Student: How does a nanobody grip a site where polar side chains and exposed backbone, both at home in water, lie beside a small greasy patch? The target is large ribosomal subunit protein uL24.

Target sequence: MASRIKKGDQVIVIAGKDKGKQGEIIRIDGHRVVVSNVNIVKRHTKPNPQRGISGGLIDREAPIHVSNIQILNPMTGKGDRVGFKILDDGCKLRIFRSTGEVIGA

Starting nanobody: QVQLQESGGGLVQPGGSLRLSCAASGFTVSNYLMSWVRQAPGEGREWVSSIGAFSDTTYYADSVKGRFTIARDNVKNTLYLLMDSLKSDDTAVYYCARTATEGEWDSWGQGTQVTVSS

This is the structural model for those sequences.
Amino acid sequence: MASRIKKGDQVIVIAGKDKGKQGEIIRIDGHRVVVSNVNIVKRHTKPNPQRGISGGLIDREAPIHVSNIQILNPMTGKGDRVGFKILDDGCKLRIFRSTGEVIGA
Amino acid sequence: QVQLQESGGGLVQPGGSLRLSCAASGFTVSNYLMSWVRQAPGEGREWVSSIGAFSDTTYYADSVKGRFTIARDNVKNTLYLLMDSLKSDDTAVYYCARTATEGEWDSWGQGTQVTVSS
């Protein structure tokens, strides 16, 4: 029932070690999300010359819990919540709650 | 140490075009949602456009959609606003702004004047 975030949404991290970082949602997996340049971890990767992979410690975004983020409202520059607007034909649009603007228009 | 410097404003006729630039120093522009905001004489600030952190996603006020284009050059650490089909209502001082770490705008440039007159 919580906010309906989507891949491509701009978000700000509001809790945890990455608090204050901003980025785009690149993947959603249940109640966890992967956000660009957030929660960077190093992973050991074996070399694979056929695929162009040189191996070693590779930086990658790891998932964070959705409760650690809020959608960024570009009109206010602040974190916001997702609301919904129902059109006359019954279609739902995502909106920023603070301003009523459609998300992703 | 955070600094933003707008340039590219000027006097143009209605229907004209301008490209505004915002050179940033002391931070990396791609790490933040970056915005253009304008202020006409005696008026409050009006949000114009934004471009997302680590993203090519762009946002526009209804009053400028289809006429203005926001862009970012990460190599030059510079934000742009390409303005086409300018109207007298677009006359304002234009500022670029950085969204703060906690989601408020915390840094502004000196502004660049755009005047559209018949």
């Amino acid at each position: 029932m919580a906010s309906r975030i989507k891949k491509g949404d701009q978000v700000i991290v509001i809790a945890g070690k990455d608090k204050g970082k901003q980025g785009e949602i690149i993947r959603i997996d249940g109640h966890r999300v992967v956000v660009s340049n957030v929660n960077i971890v190093k992973r050991h990767t074996k070399p694979n010359p056929q695929r162009g992979i040189s191996g070693g410690l590779i930086d990658r975004e790891a998932p964070i819990h959705v409760s650690n983020i809020q959608i960024l409202n570009p009109m206010t520059g602040k974190g916001d919540r997702v609301g919904f607007k129902i059109l006359d034909d019954g279609c739902k649009l995502r909106i920023f709650r603070s301003t009523g603007e459609v998300i992703g228009a | 140490q955070v600094q933003l410097q707008e340039s590219g404003g000027g006097l143009v006729q209605p229907g004209g075009s301008l490209r505004l630039s915002c050179a940033a120093s002391g931070f990396t522009v791609s790490n933040y949602l970056m915005s253009w905001v304008r202020q006409a004489p005696g008026e409050g600030r009006e949000w114009v456009s934004s471009i997302g952190a680590f993203s090519d996603t762009t946002y526009y006020a209804d009053s400028v959609k289809g006429r203005f284009t926001i862009a970012r050059d990460n190599v030059k650490n510079t934000l742009y606003l390409l303005m086409d089909s300018l109207k007298s209502d677009d006359t304002a001082v234009y500022y670029c702004a950085r969204t703060a770490t906690e989601g408020e705008w915390d840094s502004w440039g000196q502004g660049t004047q755009v005047t559209v007159s018949s």

Tutor: It needs hydrogen bonds to replace the displaced water, and nonpolar surface to cover the patch. All structures and outcomes here are computed, not measured. Numbering runs sequentially along each chain, not by an antibody scheme.

Student: How does predicted affinity change with p.Ala53Asn?

Tutor: It falls sharply. In CDR2, Ala53 rests against target Gln22 and hydrogen-bonds through its backbone to target Gln10. The variant has no reliable pose, so crowding by the larger amide is only an inference.

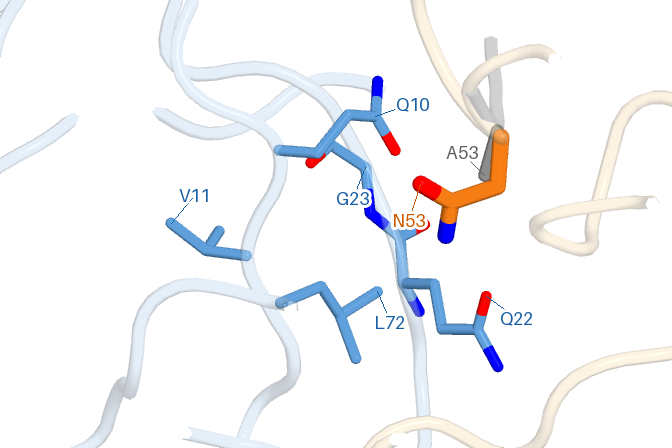
The p.Ala53Asn variant is laid onto the earlier pose near target Gln10 and Gln22, with the old side chain gray, the new one orange and target residues blue. Throughout, dashed lines are the polar contacts of just the one model drawn; only those that persist from model to model count as bonds in the text.

Student: Does p.Ser35Asp undermine what the running best does well?

Tutor: Yes, predicted binding suffers badly. Ser35 in CDR1 only grazes target Pro74. Aspartate leaves the placement uncertain, perhaps because burying a charge beside that nonpolar ring is costly.

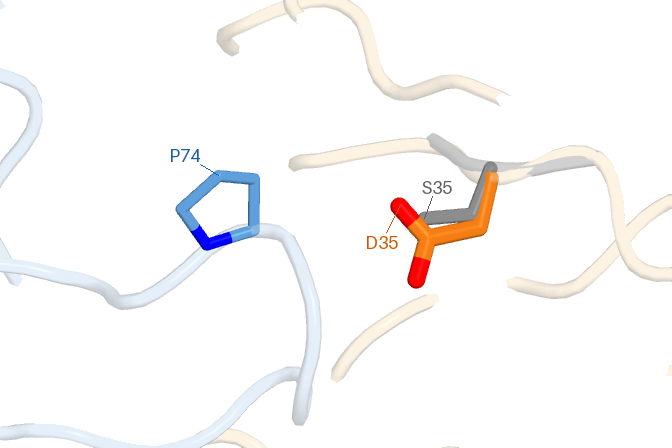
The p.Ser35Asp variant is laid onto the earlier pose beside target Pro74.

Student: Does binding survive p.Phe54His intact?

Tutor: Yes, and it is predicted to improve. Phe54 in CDR2 simply leans on target Asn37. Histidine keeps that contact, hydrogen-bonds to the same residue and adds a backbone bond to target Ser36. A small polar ring seems to suit this polar loop, and the variant becomes the running best.

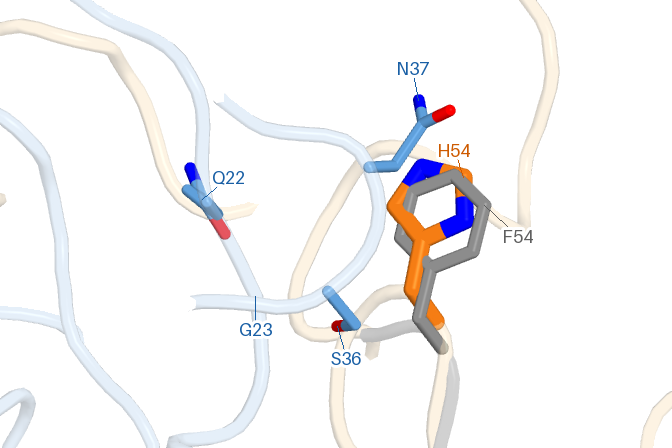
The p.Phe54His mutation is shown with target Ser36 and Asn37.

Student: What does p.His54Tyr do to predicted affinity?

Tutor: It lowers it. Tyrosine still touches and hydrogen-bonds to target Asn37, but the backbone bond to target Ser36 disappears. The longer side chain may seat the loop differently.

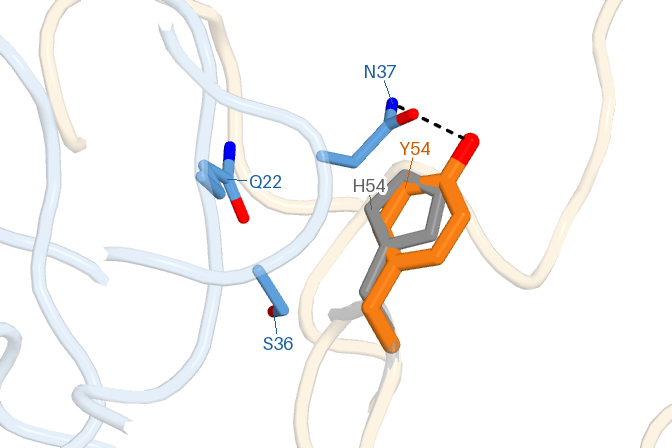
The p.His54Tyr mutation appears beside target Ser36 and Asn37.

Student: Does p.Ser55Lys undercut the running best?

Tutor: Yes, severely, in the prediction. Ser55 in CDR2 nestles against target Glu24 and hydrogen-bonds to it. Lysine could in principle form a salt bridge there, yet no dependable pose emerges. Opposite charges alone do not guarantee a fit.

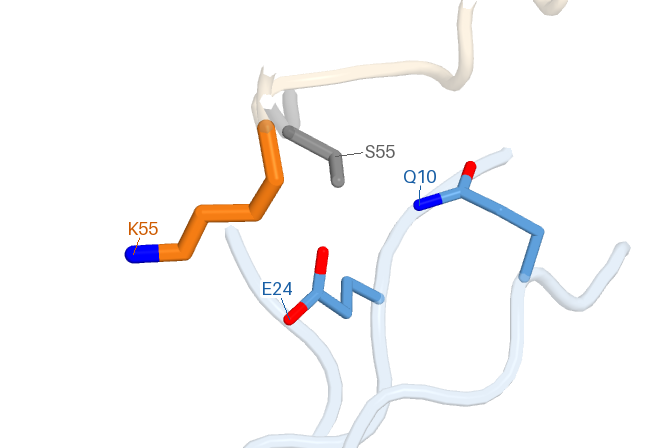
The p.Ser55Lys mutation is shown with target Gln10 and Glu24.

Student: Does binding come through p.Ser50Phe intact?

Tutor: No, modelled binding weakens greatly. Ser50 in CDR2 hydrogen-bonds to the backbone of target Pro74. Phenylalanine removes the hydroxyl and adds bulk, and either could explain why the complex is no longer placed with confidence.

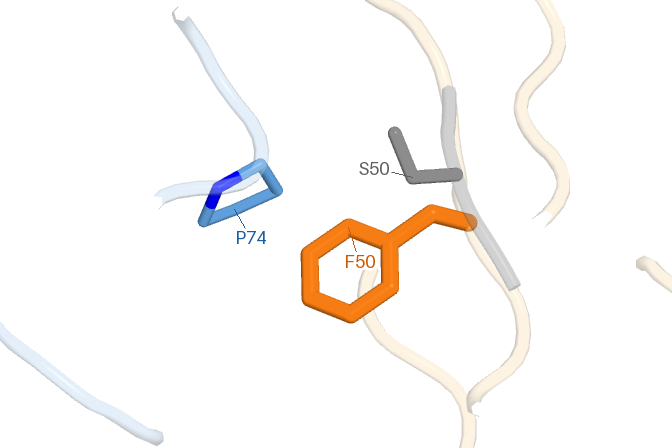
The p.Ser50Phe mutation appears beside target Pro74.

Student: Describe the change in predicted affinity from p.Tyr59Thr.

Tutor: It drops steeply. Tyr59 in CDR2 lies against target Gln10 and Pro74. Threonine is probably too short to span them, though there is no trustworthy pose to confirm it.

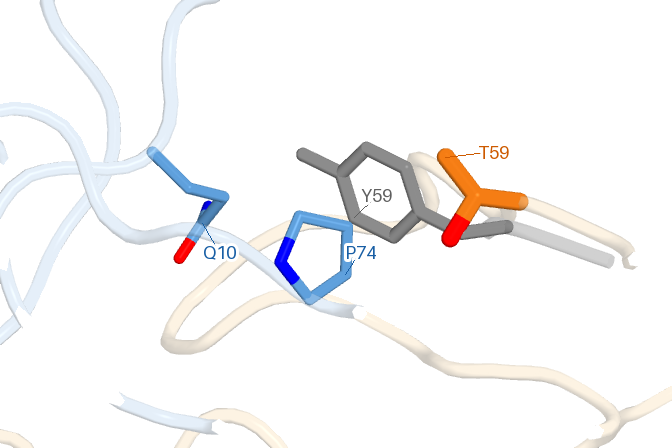
The p.Tyr59Thr mutation is shown with target Gln10 and Pro74.

Student: Does p.Gly103Ala undermine the interface?

Tutor: No, predicted binding keeps pace. Gly103 in CDR3 shares a backbone hydrogen bond with target Lys78, whereas alanine only brushes target Gly77 and Lys78. Binder Glu104 also loses its backbone bond to target Gly77. The contacts don't explain why this costs so little. The running best keeps glycine.

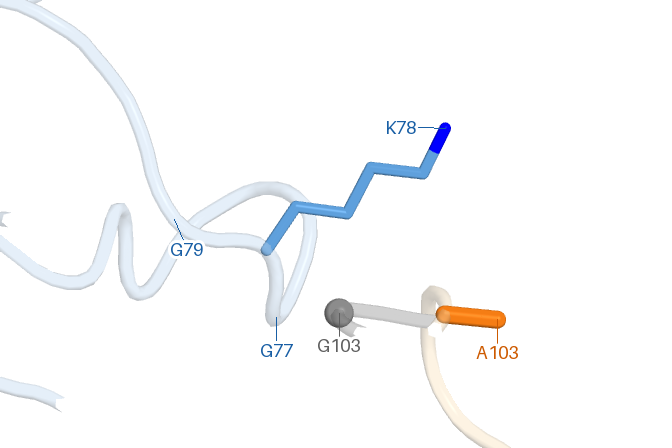
The p.Gly103Ala mutation appears with target Gly77, Lys78 and Gly79.

Student: Does binding survive p.Thr99Gln?

Tutor: It is predicted to weaken drastically. Thr99 in CDR3 touches target Gly77 and bonds through its backbone to target Gln22. Glutamine keeps only the first contact, and binder Gly103 and Glu104 lose their backbone bonds to the target. The longer side chain may displace the loop.

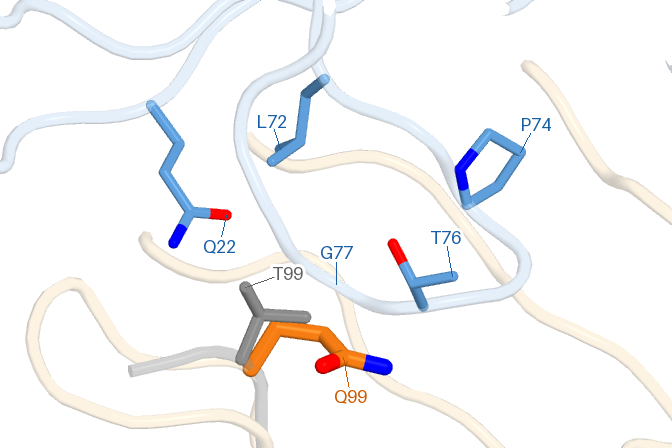
The p.Thr99Gln mutation is shown with target Gln22 and Gly77.

Student: How does predicted affinity respond to p.Asp56Pro?

Tutor: It falls. Asp56 in CDR2 has no lasting target contact, and proline just skims target Glu24. However, binder Tyr59 leaves target Gln10, and binder Gly103 and Glu104 lose their backbone bonds. Proline's rigidity may shift how the whole nanobody sits.

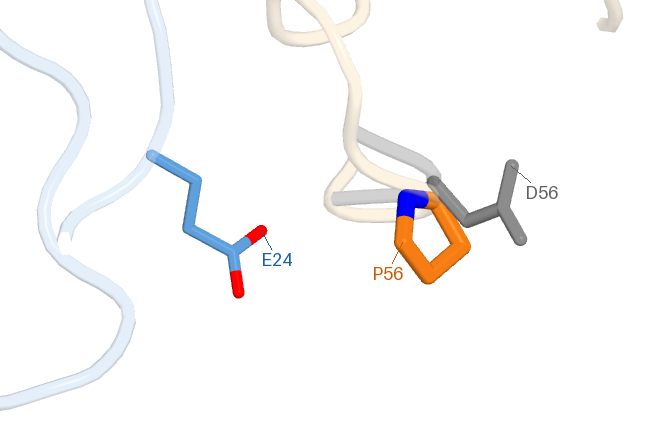
The p.Asp56Pro mutation appears beside target Glu24.

Student: Does p.Ser30Arg + p.His54Gly undermine the running best?

Tutor: No, it builds on it in the prediction, and both mutations are carried forward. In CDR1, Arg30 grazes target Asn37, where serine had no stable contact. Gly54 gives up that asparagine but keeps the backbone bond to target Ser36. Binder Ser55 gains a hydrogen bond to target Gln10, and the backbone of binder Ala100 gains one to target Gln22. This step cannot separate the two mutations' contributions.

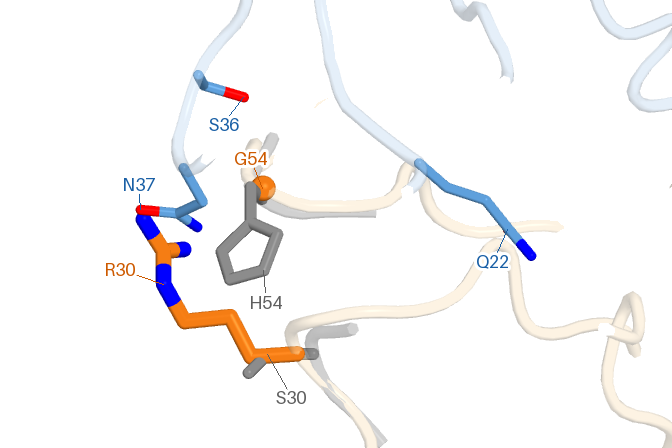
The p.Ser30Arg + p.His54Gly pair is shown with target Gln22, Ser36 and Asn37.

Student: Is binding intact after p.Thr99Ser?

Tutor: No, predicted binding weakens. Threonine touches and hydrogen-bonds to both target Gln22 and Gly77; serine only bonds to the former and touches the latter. CDR3 gains bonds to the backbone of target Thr76 and Gly77 but loses contacts with target Gly20, Gln22 and Gly79. Threonine's methyl may help hold the loop in register.

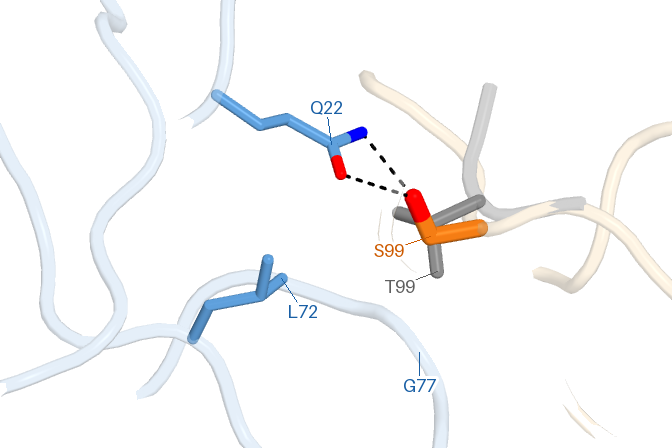
The p.Thr99Ser mutation appears with target Gln22, Leu72 and Gly77.

Student: What happens to predicted affinity with p.Leu33Phe + p.Trp105Phe?

Tutor: It plunges. Leu33 in CDR1 covers target Leu72 and Pro74 and makes a backbone bond to target Gln22, while Trp105 in CDR3 lies on target Thr76 and Gly77. The variant has no convincing pose. Crowding at the first position, lost coverage at the second, or both could be responsible.

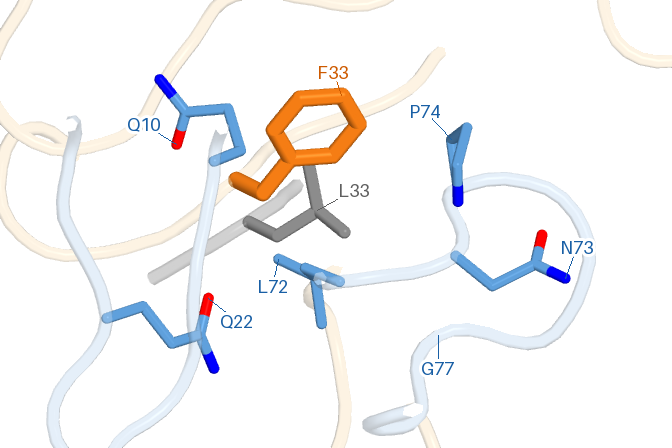
The p.Leu33Phe mutation is shown with target Gln22, Leu72 and Pro74.

Student: Does p.Ser55Tyr compromise the running best?

Tutor: No, modelled binding stays about level. Tyrosine drops serine's hydrogen bonds to target Gln10 and Glu24, and binder Gly54 loses its bond to target Ser36. The ring rests against target Glu24 and Ser36, which may compensate, so size alone seems not to explain the lysine result. Serine stays.

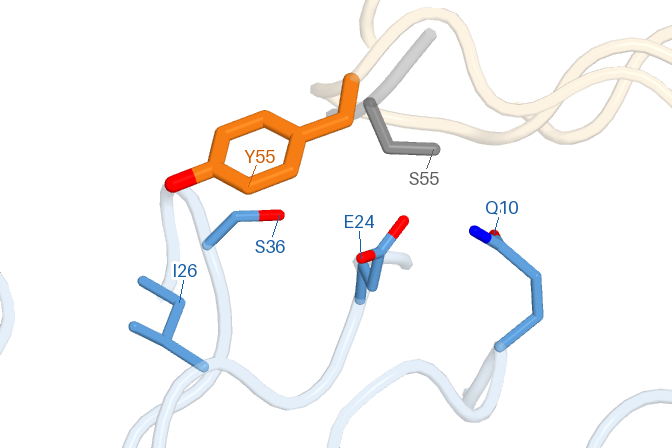
The p.Ser55Tyr mutation appears with target Gln10, Glu24 and Ser36.

Student: Does binding withstand p.Ala100Gly?

Tutor: Yes, and predicted affinity rises, making this the running best. Both residues bond from the CDR3 backbone to target Gln22, so the contacts don't explain the gain. Glycine may let the loop make that bond with less strain.

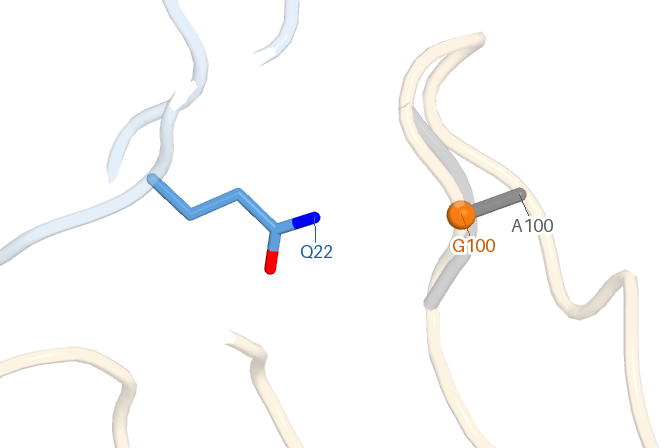
The p.Ala100Gly mutation is shown beside target Gln22.

Student: Which way does p.Thr99Asn move predicted affinity?

Tutor: Down. Asparagine retains threonine's contacts with target Gln22 and Gly77 and adds a hydrogen bond to that glutamine. Binder Glu104 gains a backbone bond to target Gly77, but binder Tyr32 loses its packing against target Gln22. Perhaps the new bonds don't repay the cost of stripping water from an amide.

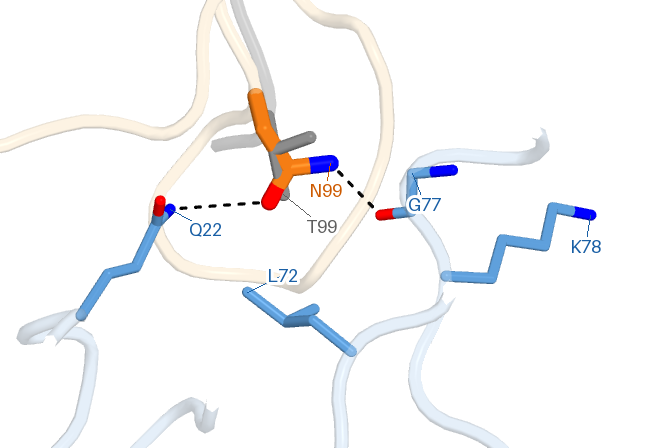
The p.Thr99Asn mutation appears with target Gln22 and Gly77.

Student: Does p.Gly100Val undermine what the running best does well?

Tutor: Yes, the predicted loss is large. The backbone bond to target Gln22 gives way to a glancing touch. Binder Tyr32 also leaves that glutamine, and binder Gly103 loses its backbone bond to target Gly79. Together with the alanine result, this suggests little tolerance for bulk.

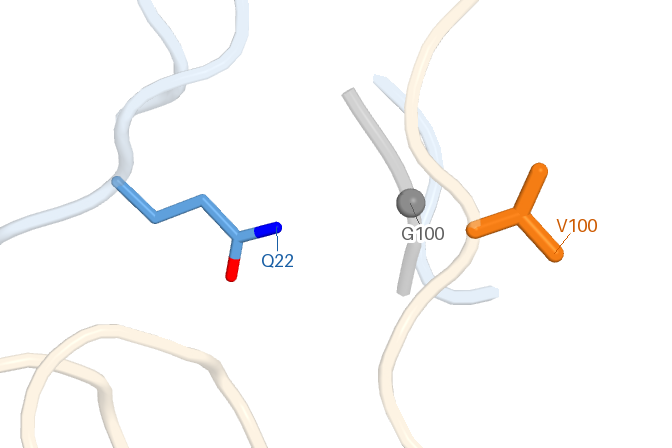
The p.Gly100Val mutation is shown beside target Gln22.

Student: Does binding survive p.Gly54Phe intact?

Tutor: Yes, it is predicted to hold about steady. Phenylalanine keeps the backbone bond to target Ser36 and adds packing against target Asn37, while binder Ser55 loses its bond to target Gln10. These changes may offset each other. Glycine stays, though it appears not to be essential.

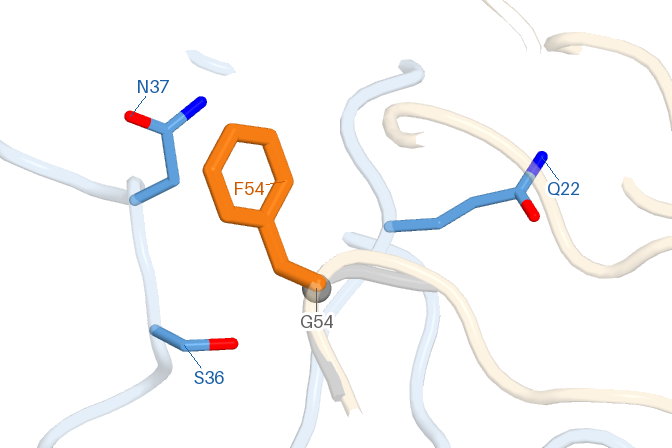
The p.Gly54Phe mutation appears with target Ser36 and Asn37.

Student: Which design ranks highest overall?

Tutor: The one carrying p.Ser30Arg + p.Phe54Gly + p.Ala100Gly relative to the start. Its predicted binding is far better, and its interface is modelled with confidence.

Final sequence: QVQLQESGGGLVQPGGSLRLSCAASGFTVRNYLMSWVRQAPGEGREWVSSIGAGSDTTYYADSVKGRFTIARDNVKNTLYLLMDSLKSDDTAVYYCARTGTEGEWDSWGQGTQVTVSS

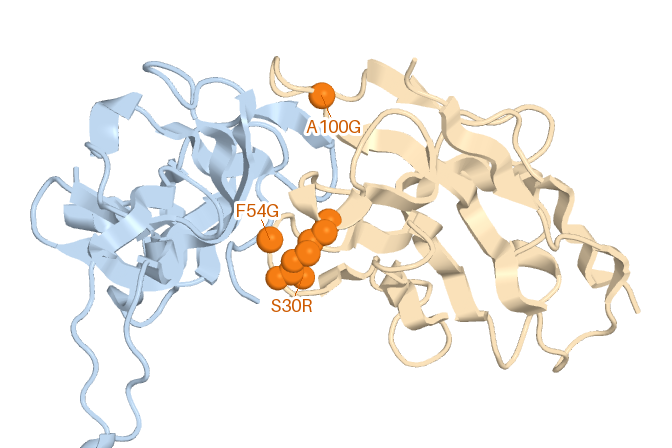
The whole final complex shows the target in pale blue and the binder in pale orange, with side chains that differ from the start as orange spheres.

Student: So what does this target want from a binder?

Tutor: The predictions favor nonpolar cover for target Leu72, Pro74 and Met75, supplied by binder Leu33, Tyr59 and framework Trp47, with Trp105 over the adjoining stretch. Binder Trp47 and the small hydroxyl side chain of Ser50 also hydrogen-bond to that proline's backbone. Neither Leu33 nor either tryptophan is tested alone.

Around target Gln22, they favor a close backbone approach by binder Leu33, Thr99 and Gly100. Threonine outranks serine, asparagine and glutamine at 99, and smaller is better at 100. Near target Gln10, Glu24 and Ser36, they favor alanine at binder position 53 and serine or tyrosine at 55, while 54 accepts glycine or phenylalanine in the final design.

They disfavor bulk at binder positions 50, 53 and 100, aspartate at 35, lysine at 55, proline at 56 and loss of the ring at 59. Close fit appears to count for more here than the number of hydrogen bonds.